Scientist: The target is a PilT domain protein from Granulicella mallensis, and the binder is a helical minibinder of 65 residues.

The target sequence is: MTATSRFTVDTNILIYAVDRSDQAKHMIAEKIVRILIARRAKLPLQCLNEFYRATTRKRLLQPVEAEMIVRKYMLFTDIEAATPEDLLQAMSLHQQDNLQFFDSLLICSAIRTGCTILFSEDFQNGRTFGSLTVHNPFTMEDAELHLLLS

The starting binder is: MDEEFFKRVIKKFKKFLKQEGVSYKDFLKAIKKPEEEDKEYVVEFIFDLFTSGGFTKIIKRIKKQ

What is the site like?

Colleague: It is a mostly helical patch where the target's hydrophobic Ile37, Met68, Leu75 and Phe76 lie among its basic Arg40, Arg71 and Lys72. The binder covers it mainly with helices 1 and 3. All structures and binding effects discussed here are computed predictions, not experimental measurements.

Scientist: Call the best design so far the parent. What does F16A/F50M do to the starting binder?

Colleague: Binder Phe16, in helix 1, only grazes target Arg71, while Phe50, in helix 3, rests against the target's Met68, Arg71, Lys72 and Leu75. The variant scores below the parent and has no reliable pose. Losing the broad contact of ring 50 is a plausible cause, though both mutations remove an aromatic group.

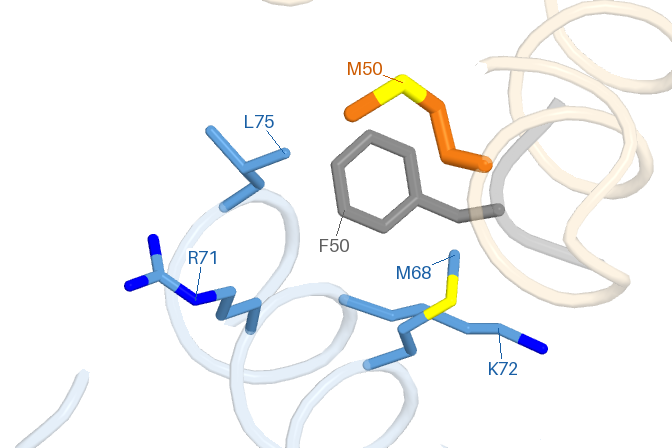
F50M is shown beside target Met68, Arg71, Lys72 and Leu75, with the old side chain gray, the new one orange and target residues blue. Here and below, any dashes link polar atoms that lie close in one sampled model; the discussion ignores those that don't recur across predictions.

Scientist: How about F16M/F50L?

Colleague: This replaces the same two rings, one at the edge of target Arg71 and one spanning the patch around Met68 and Leu75. It comes out behind in the prediction, with its placement uncertain. Both replacements are hydrophobic, which suggests that shape matters as well as oiliness.

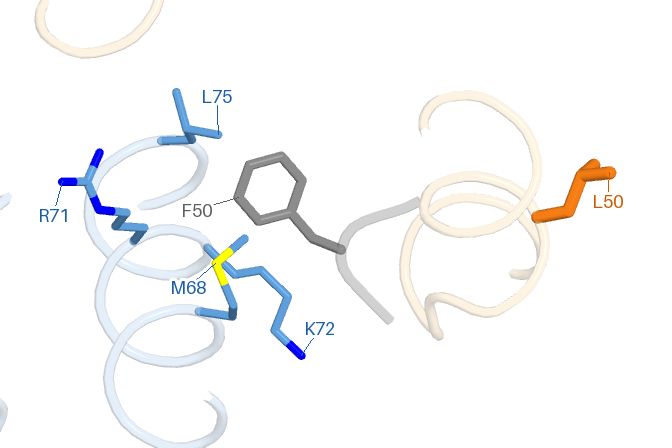
F50L is laid onto the parent's pose beside target Met68, Arg71, Lys72 and Leu75.

Scientist: What happens with V9K/I46K?

Colleague: Binder Val9 and Ile46 meet target Phe76 from helices 1 and 3. The result is a predicted loss, without a dependable pose. Two lysines would probably be costly to bury against an aromatic ring, especially on a surface that is already basic.

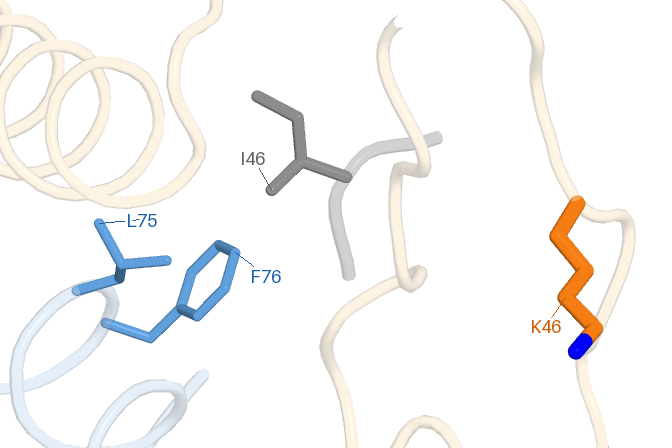
I46K is overlaid on the parent's pose near target Leu75 and Phe76.

Scientist: And F5Y/F50L?

Colleague: Binder Phe5, in helix 1, lies against target Arg40 and Phe76, while binder Phe50 covers the patch around target Leu75. This variant scores below the parent, and its contacts cannot be read reliably. F50L has now appeared in two losses, which casts suspicion on it without clearing the tyrosine.

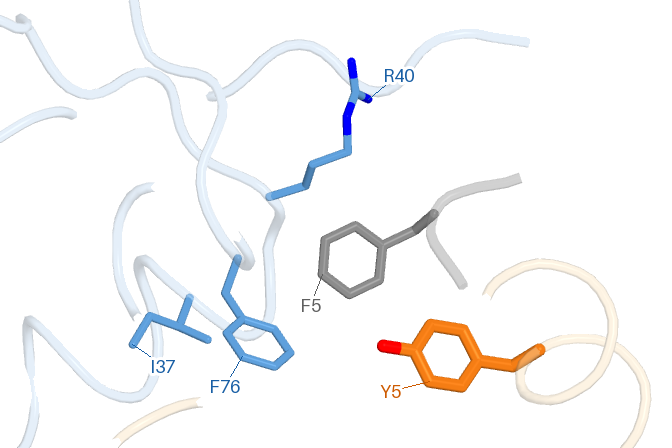
F5Y is placed on the parent's pose with target Ile37, Arg40 and Phe76.

Scientist: What about E44N/F47L?

Colleague: Both sit in helix 3. Binder Glu44 has no stable target contact, and Phe47 touches the target's Ile37, Lys72 and Phe76. The predicted gain is large, and this becomes the parent. Leu47 keeps target Lys72 and Phe76 but gives up Ile37, Asn44 makes no steady contact, and binder Arg8 stops packing against target Arg40. These contacts do not explain the gain. Leucine may fit more comfortably, but neither mutation is tested alone.

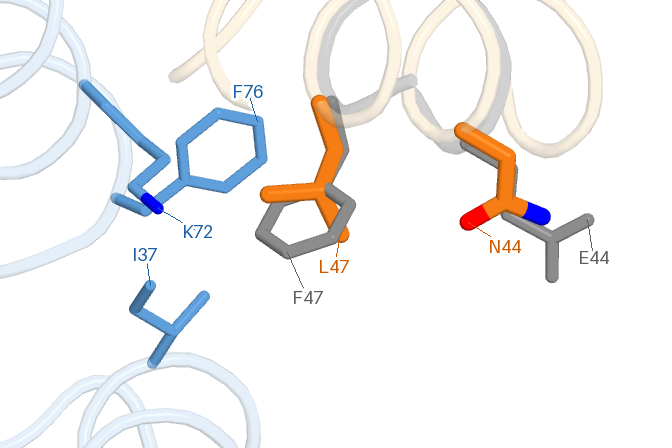
F47L and E44N are shown with target Ile37, Lys72 and Phe76.

Scientist: From that parent, what does F5H/F16L do?

Colleague: Binder Phe5 touches target Arg40 and Phe76, and in this parent binder Phe16 lies against target Arg71, Met74 and Leu75. The variant comes out ahead in the prediction, so both mutations carry forward. His5 hydrogen bonds to the backbone of target Ala38 and Phe76 and nestles against Ala38 and Arg40. Binder Met1 picks up target Phe76, and binder Arg8 regains target Arg40. Leu16 merely brushes target Arg71, so the new hydrogen bonds look like the likelier benefit, although the pair cannot establish that.

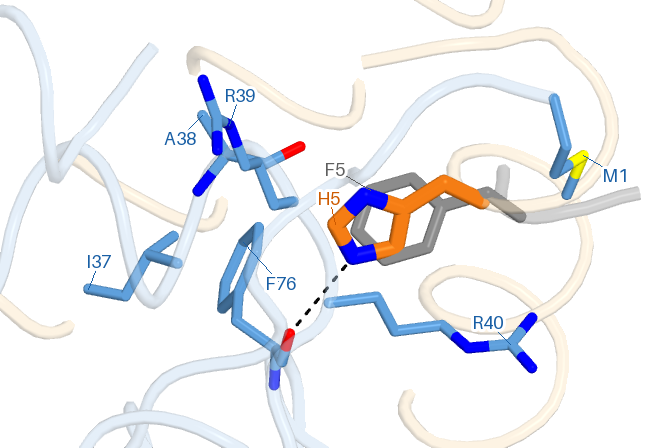
F5H is shown among target Ile37, Ala38, Arg39, Arg40 and Phe76.

Scientist: How does E4P/H5Y fare?

Colleague: Binder Glu4 just reaches target Arg40, and binder His5 makes those backbone hydrogen bonds. The variant scores far below the parent. Tyr5 keeps target Arg40 and the bond to Phe76 but loses Ala38. Pro4 has no steady contact, and binder Met1 leaves target Phe76, though binder Leu16 gains packing against target Arg71. Tyrosine seems unable to bridge the backbone as histidine does, and proline may also disturb helix 1.

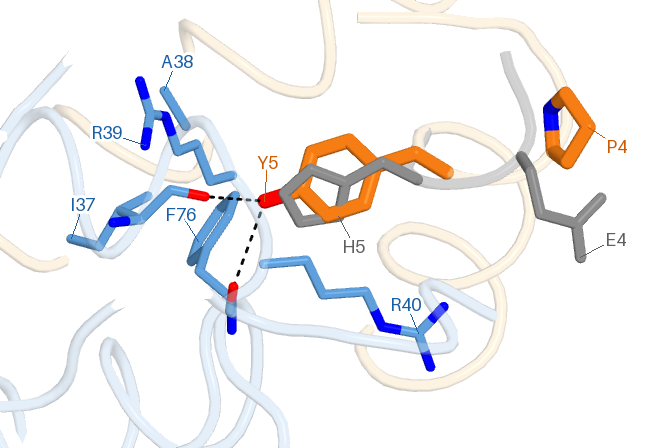
H5Y and E4P appear beside target Ile37, Ala38, Arg39, Arg40 and Phe76.

Scientist: What comes of R8Y/L47Y?

Colleague: Binder Arg8, in helix 1, forms a salt bridge with target Asp78 and lies against target Arg40 despite their like charges. Binder Leu47 touches target Lys72 and Phe76. There is a large predicted loss, with no trustworthy pose. Tyrosine cannot keep the salt bridge at 8 and may crowd the interface at 47.

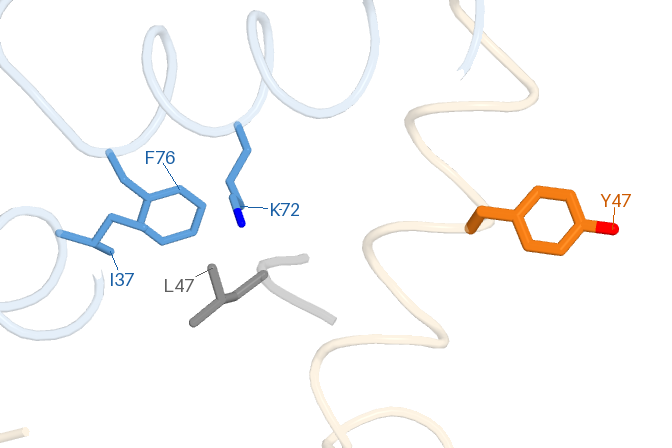
L47Y is laid onto the parent's pose near target Ile37, Lys72 and Phe76.

Scientist: And V9L/V43E?

Colleague: Both binder valines, in helices 1 and 3, touch target Phe76. This one comes out far behind in the prediction. Leu9 reaches target Leu75 and Phe76, and binder Glu43 and Glu20 form salt bridges with target Arg40 and Arg71, respectively. However, position 43 leaves target Phe76, binder Met1 loses its packing, and binder His5 loses its bond to target Ala38. The added charge pairs apparently cannot make up for that.

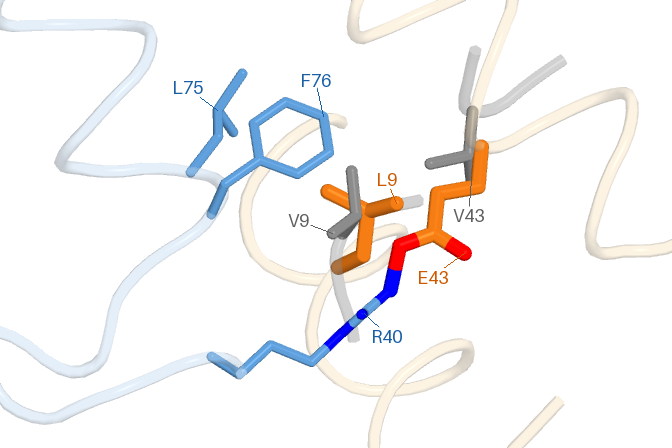
V9L and V43E are shown with target Arg40, Leu75 and Phe76.

Scientist: What does L47F/F50W give?

Colleague: Binder Leu47 rests on target Lys72 and Phe76, a helical turn from binder Phe50 on the Met68 and Leu75 patch. The variant scores far below the parent and finds no convincing pose. Enlarging both neighbours may overfill this face of helix 3.

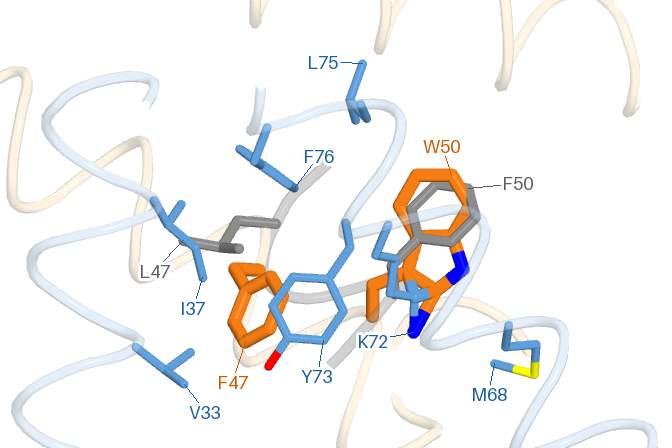
F50W and L47F appear with target residues including Ile37, Met68, Lys72, Leu75 and Phe76.

Scientist: How about R8K/F13Y?

Colleague: Binder Arg8 pairs with target Asp78, and binder Phe13, also in helix 1, touches target Leu75. The predicted loss is large, and the placement is uncertain. Both mutations look conservative, but lysine lacks arginine's flat, branched tip, and tyrosine may put a hydroxyl where it has no partner. Either could be responsible.

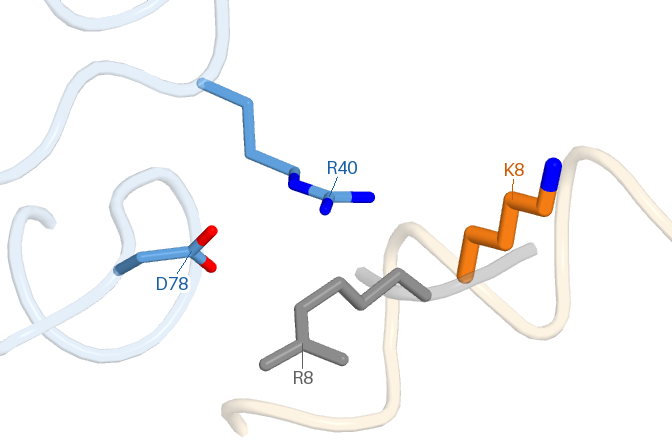
R8K is overlaid on the parent's pose beside target Arg40 and Asp78.

Scientist: What happens with E4H/F55K?

Colleague: Binder Glu4 skims target Arg40, while binder Phe55, in helix 4, covers target Met68. The variant falls far behind in the prediction, with no reliable pose. Lysine probably makes a poor partner for methionine, and both mutations make the binder more positive opposite a basic site.

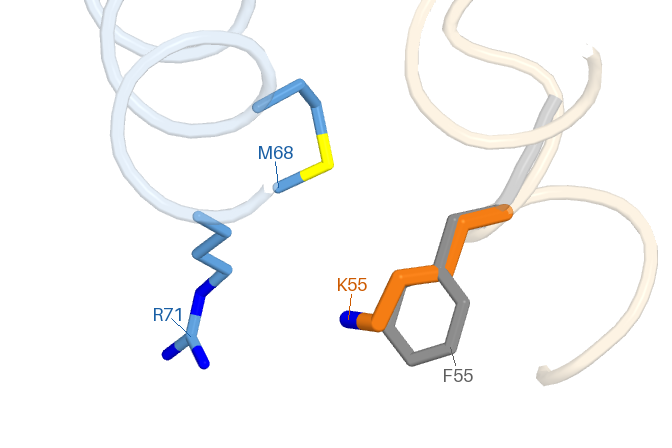
F55K is placed on the parent's pose near target Met68 and Arg71.

Scientist: And K12W/F50H?

Colleague: Binder Lys12, in helix 1, hydrogen bonds to the backbone of target Met74 and Thr77 and lies along Leu75. Binder Phe50 spans target Met68, Arg71, Lys72 and Leu75. This scores far below the parent, leaving no dependable contacts to read. Tryptophan is unlikely to reproduce lysine's bonds, and histidine offers a smaller, more polar ring at 50.

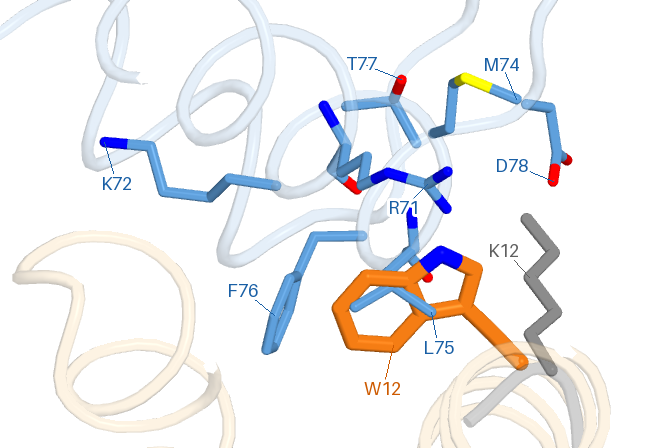
K12W is laid onto the parent's pose near target residues including Met74, Leu75, Thr77 and Asp78.

Scientist: What about F50Q/F55L?

Colleague: Both binder rings touch target Met68, with Phe50 also reaching target Arg71, Lys72 and Leu75. A large predicted loss follows, and the pose is unresolved. Removing both rings probably strips too much hydrophobic cover from this end of the site.

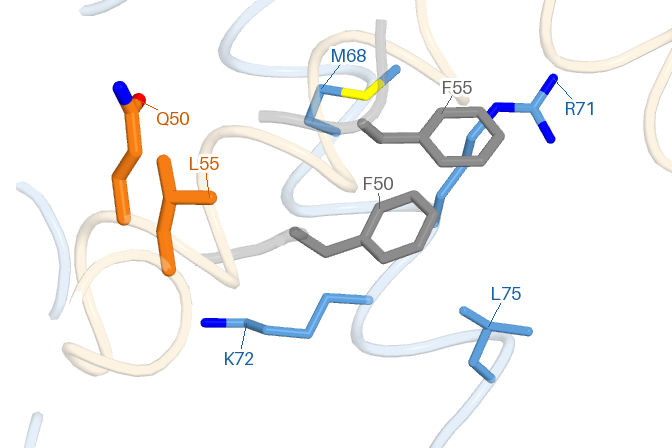
F50Q and F55L are overlaid on the parent's pose with target Met68, Arg71, Lys72 and Leu75.

Scientist: How does L16F/K64S fare?

Colleague: Binder Leu16 hardly reaches target Arg71, and binder Lys64, in helix 4, has no lasting contact. The variant scores above the parent and takes its place. The restored Phe16 settles against target Arg71, Met74 and Leu75, and binder Val9 adds target Leu75. Ser64 makes no steady contact, so broader packing is the natural explanation, though removing a positive charge could contribute.

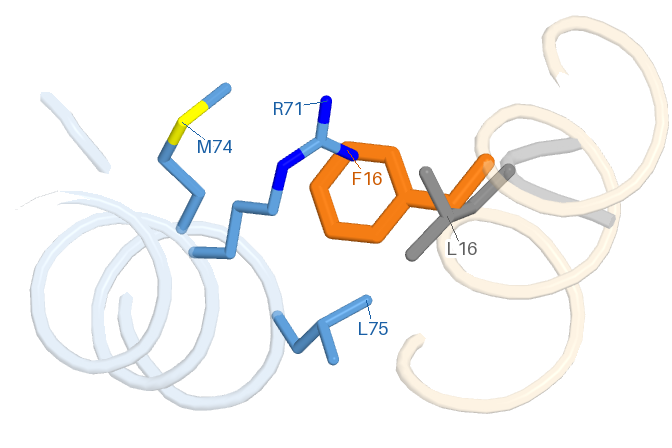
L16F is shown against target Arg71, Met74 and Leu75.

Scientist: What does V9I/K39P do to that parent?

Colleague: Binder Val9 touches target Leu75 and Phe76, while binder Lys39, in helix 3, has no stable contact. The result is a large predicted loss. Ile9 keeps only target Phe76, which binder Met1 loses, and Pro39 gains no steady contact. The extra methyl group may spoil a close fit, or proline may strain the helix.

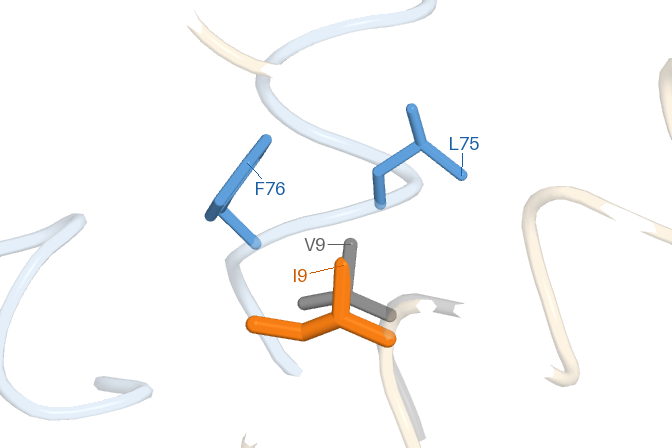
V9I appears beside target Leu75 and Phe76.

Scientist: And V9I/G53P?

Colleague: Binder Val9 again starts on target Leu75 and Phe76, and binder Gly53 sits in a loop without steady target contact. The variant comes out far behind in the prediction, and the pose shifts. Ile9 keeps only target Phe76, and Pro53 grazes target Glu65. Binder His5 trades target Arg40 for Ile37, binder Arg8 gains backbone hydrogen bonds, and binder Met1 loses its packing. Proline may reshape the loop, but V9I is shared with the previous loss and remains suspect.

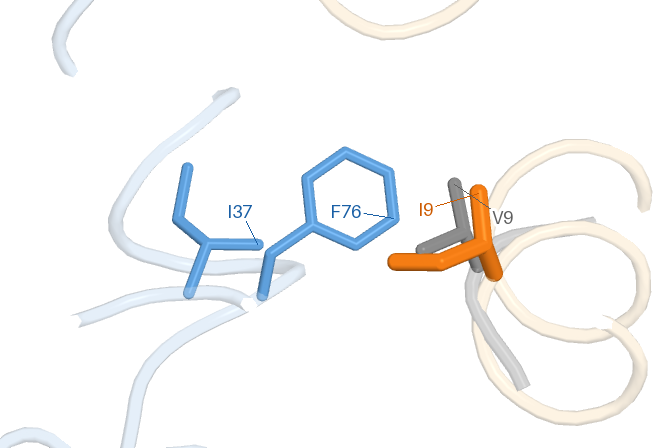
V9I is shown near target Ile37 and Phe76, with the parent laid onto the new pose.

Scientist: What comes of H5A/G53P?

Colleague: Binder His5 bonds to the backbone of target Ala38 and Phe76, while binder Gly53 has no regular partner on the target. This variant scores far below the parent and adopts a different pose. Ala5 has no steady contact, and Pro53 lies against target Leu61 and Glu65. Losing the histidine's bonds and stiffening the loop could each displace the binder.

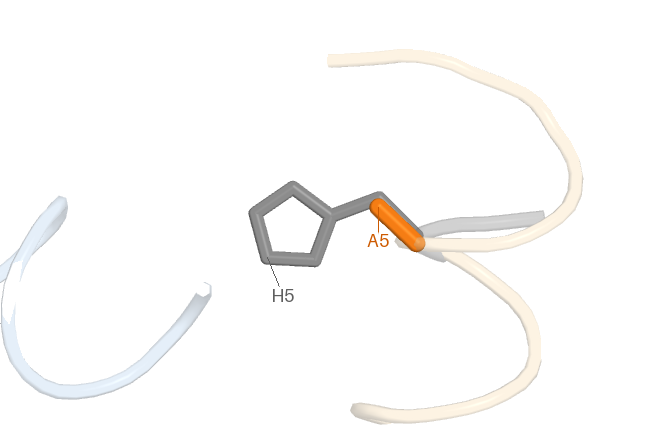
H5A is shown with the parent laid onto the new pose and no target residue close enough to draw.

Scientist: Which design is best overall?

Colleague: The one carrying F5H/E44N/F47L/K64S, with position 16 back to its original phenylalanine. It comes out far ahead of the start in the prediction, and its interface is modelled with confidence.

Its sequence is: MDEEHFKRVIKKFKKFLKQEGVSYKDFLKAIKKPEEEDKEYVVNFILDLFTSGGFTKIIKRIKSQ

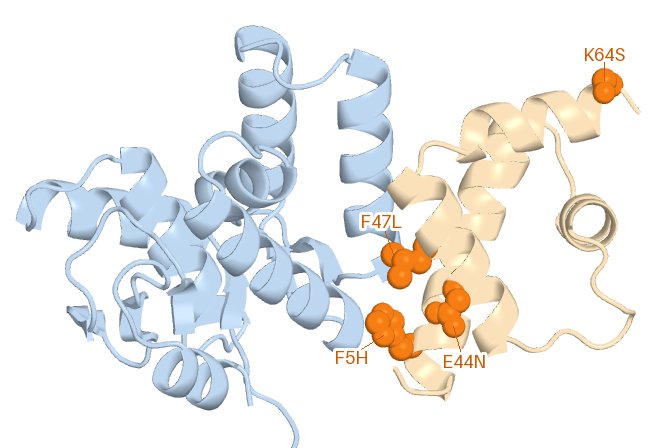
The whole final complex is shown with the target pale blue, the binder pale orange and side chains that differ from the start as orange spheres.

Scientist: So what does this target want from a binder?

Colleague: The predictions favor closely fitted hydrophobic cover. Target Phe76 is surrounded by the binder's aliphatic Met1, Val9, Val43, Ile46 and Leu47. The neighbouring target surface around Leu75 and Met68 takes aromatic rings, supplied by binder Phe13, Phe16, Phe50 and Phe55.

Around that core, they favor specific polar partners. Binder His5 bonds to the backbone of target Ala38 and Phe76, binder Lys12 bonds to that of target Met74 and Thr77, and binder Arg8 and Lys12 both form salt bridges with target Asp78.

Because the mutations come in pairs, each single preference is an inference. Taken together, the predictions argue against putting charges into the hydrophobic patch, replacing binder Phe50 or His5, enlarging binder Val9 or Leu47, and introducing proline at binder positions 4, 39 or 53. They favor keeping the fit around target Phe76 over adding salt bridges at its expense.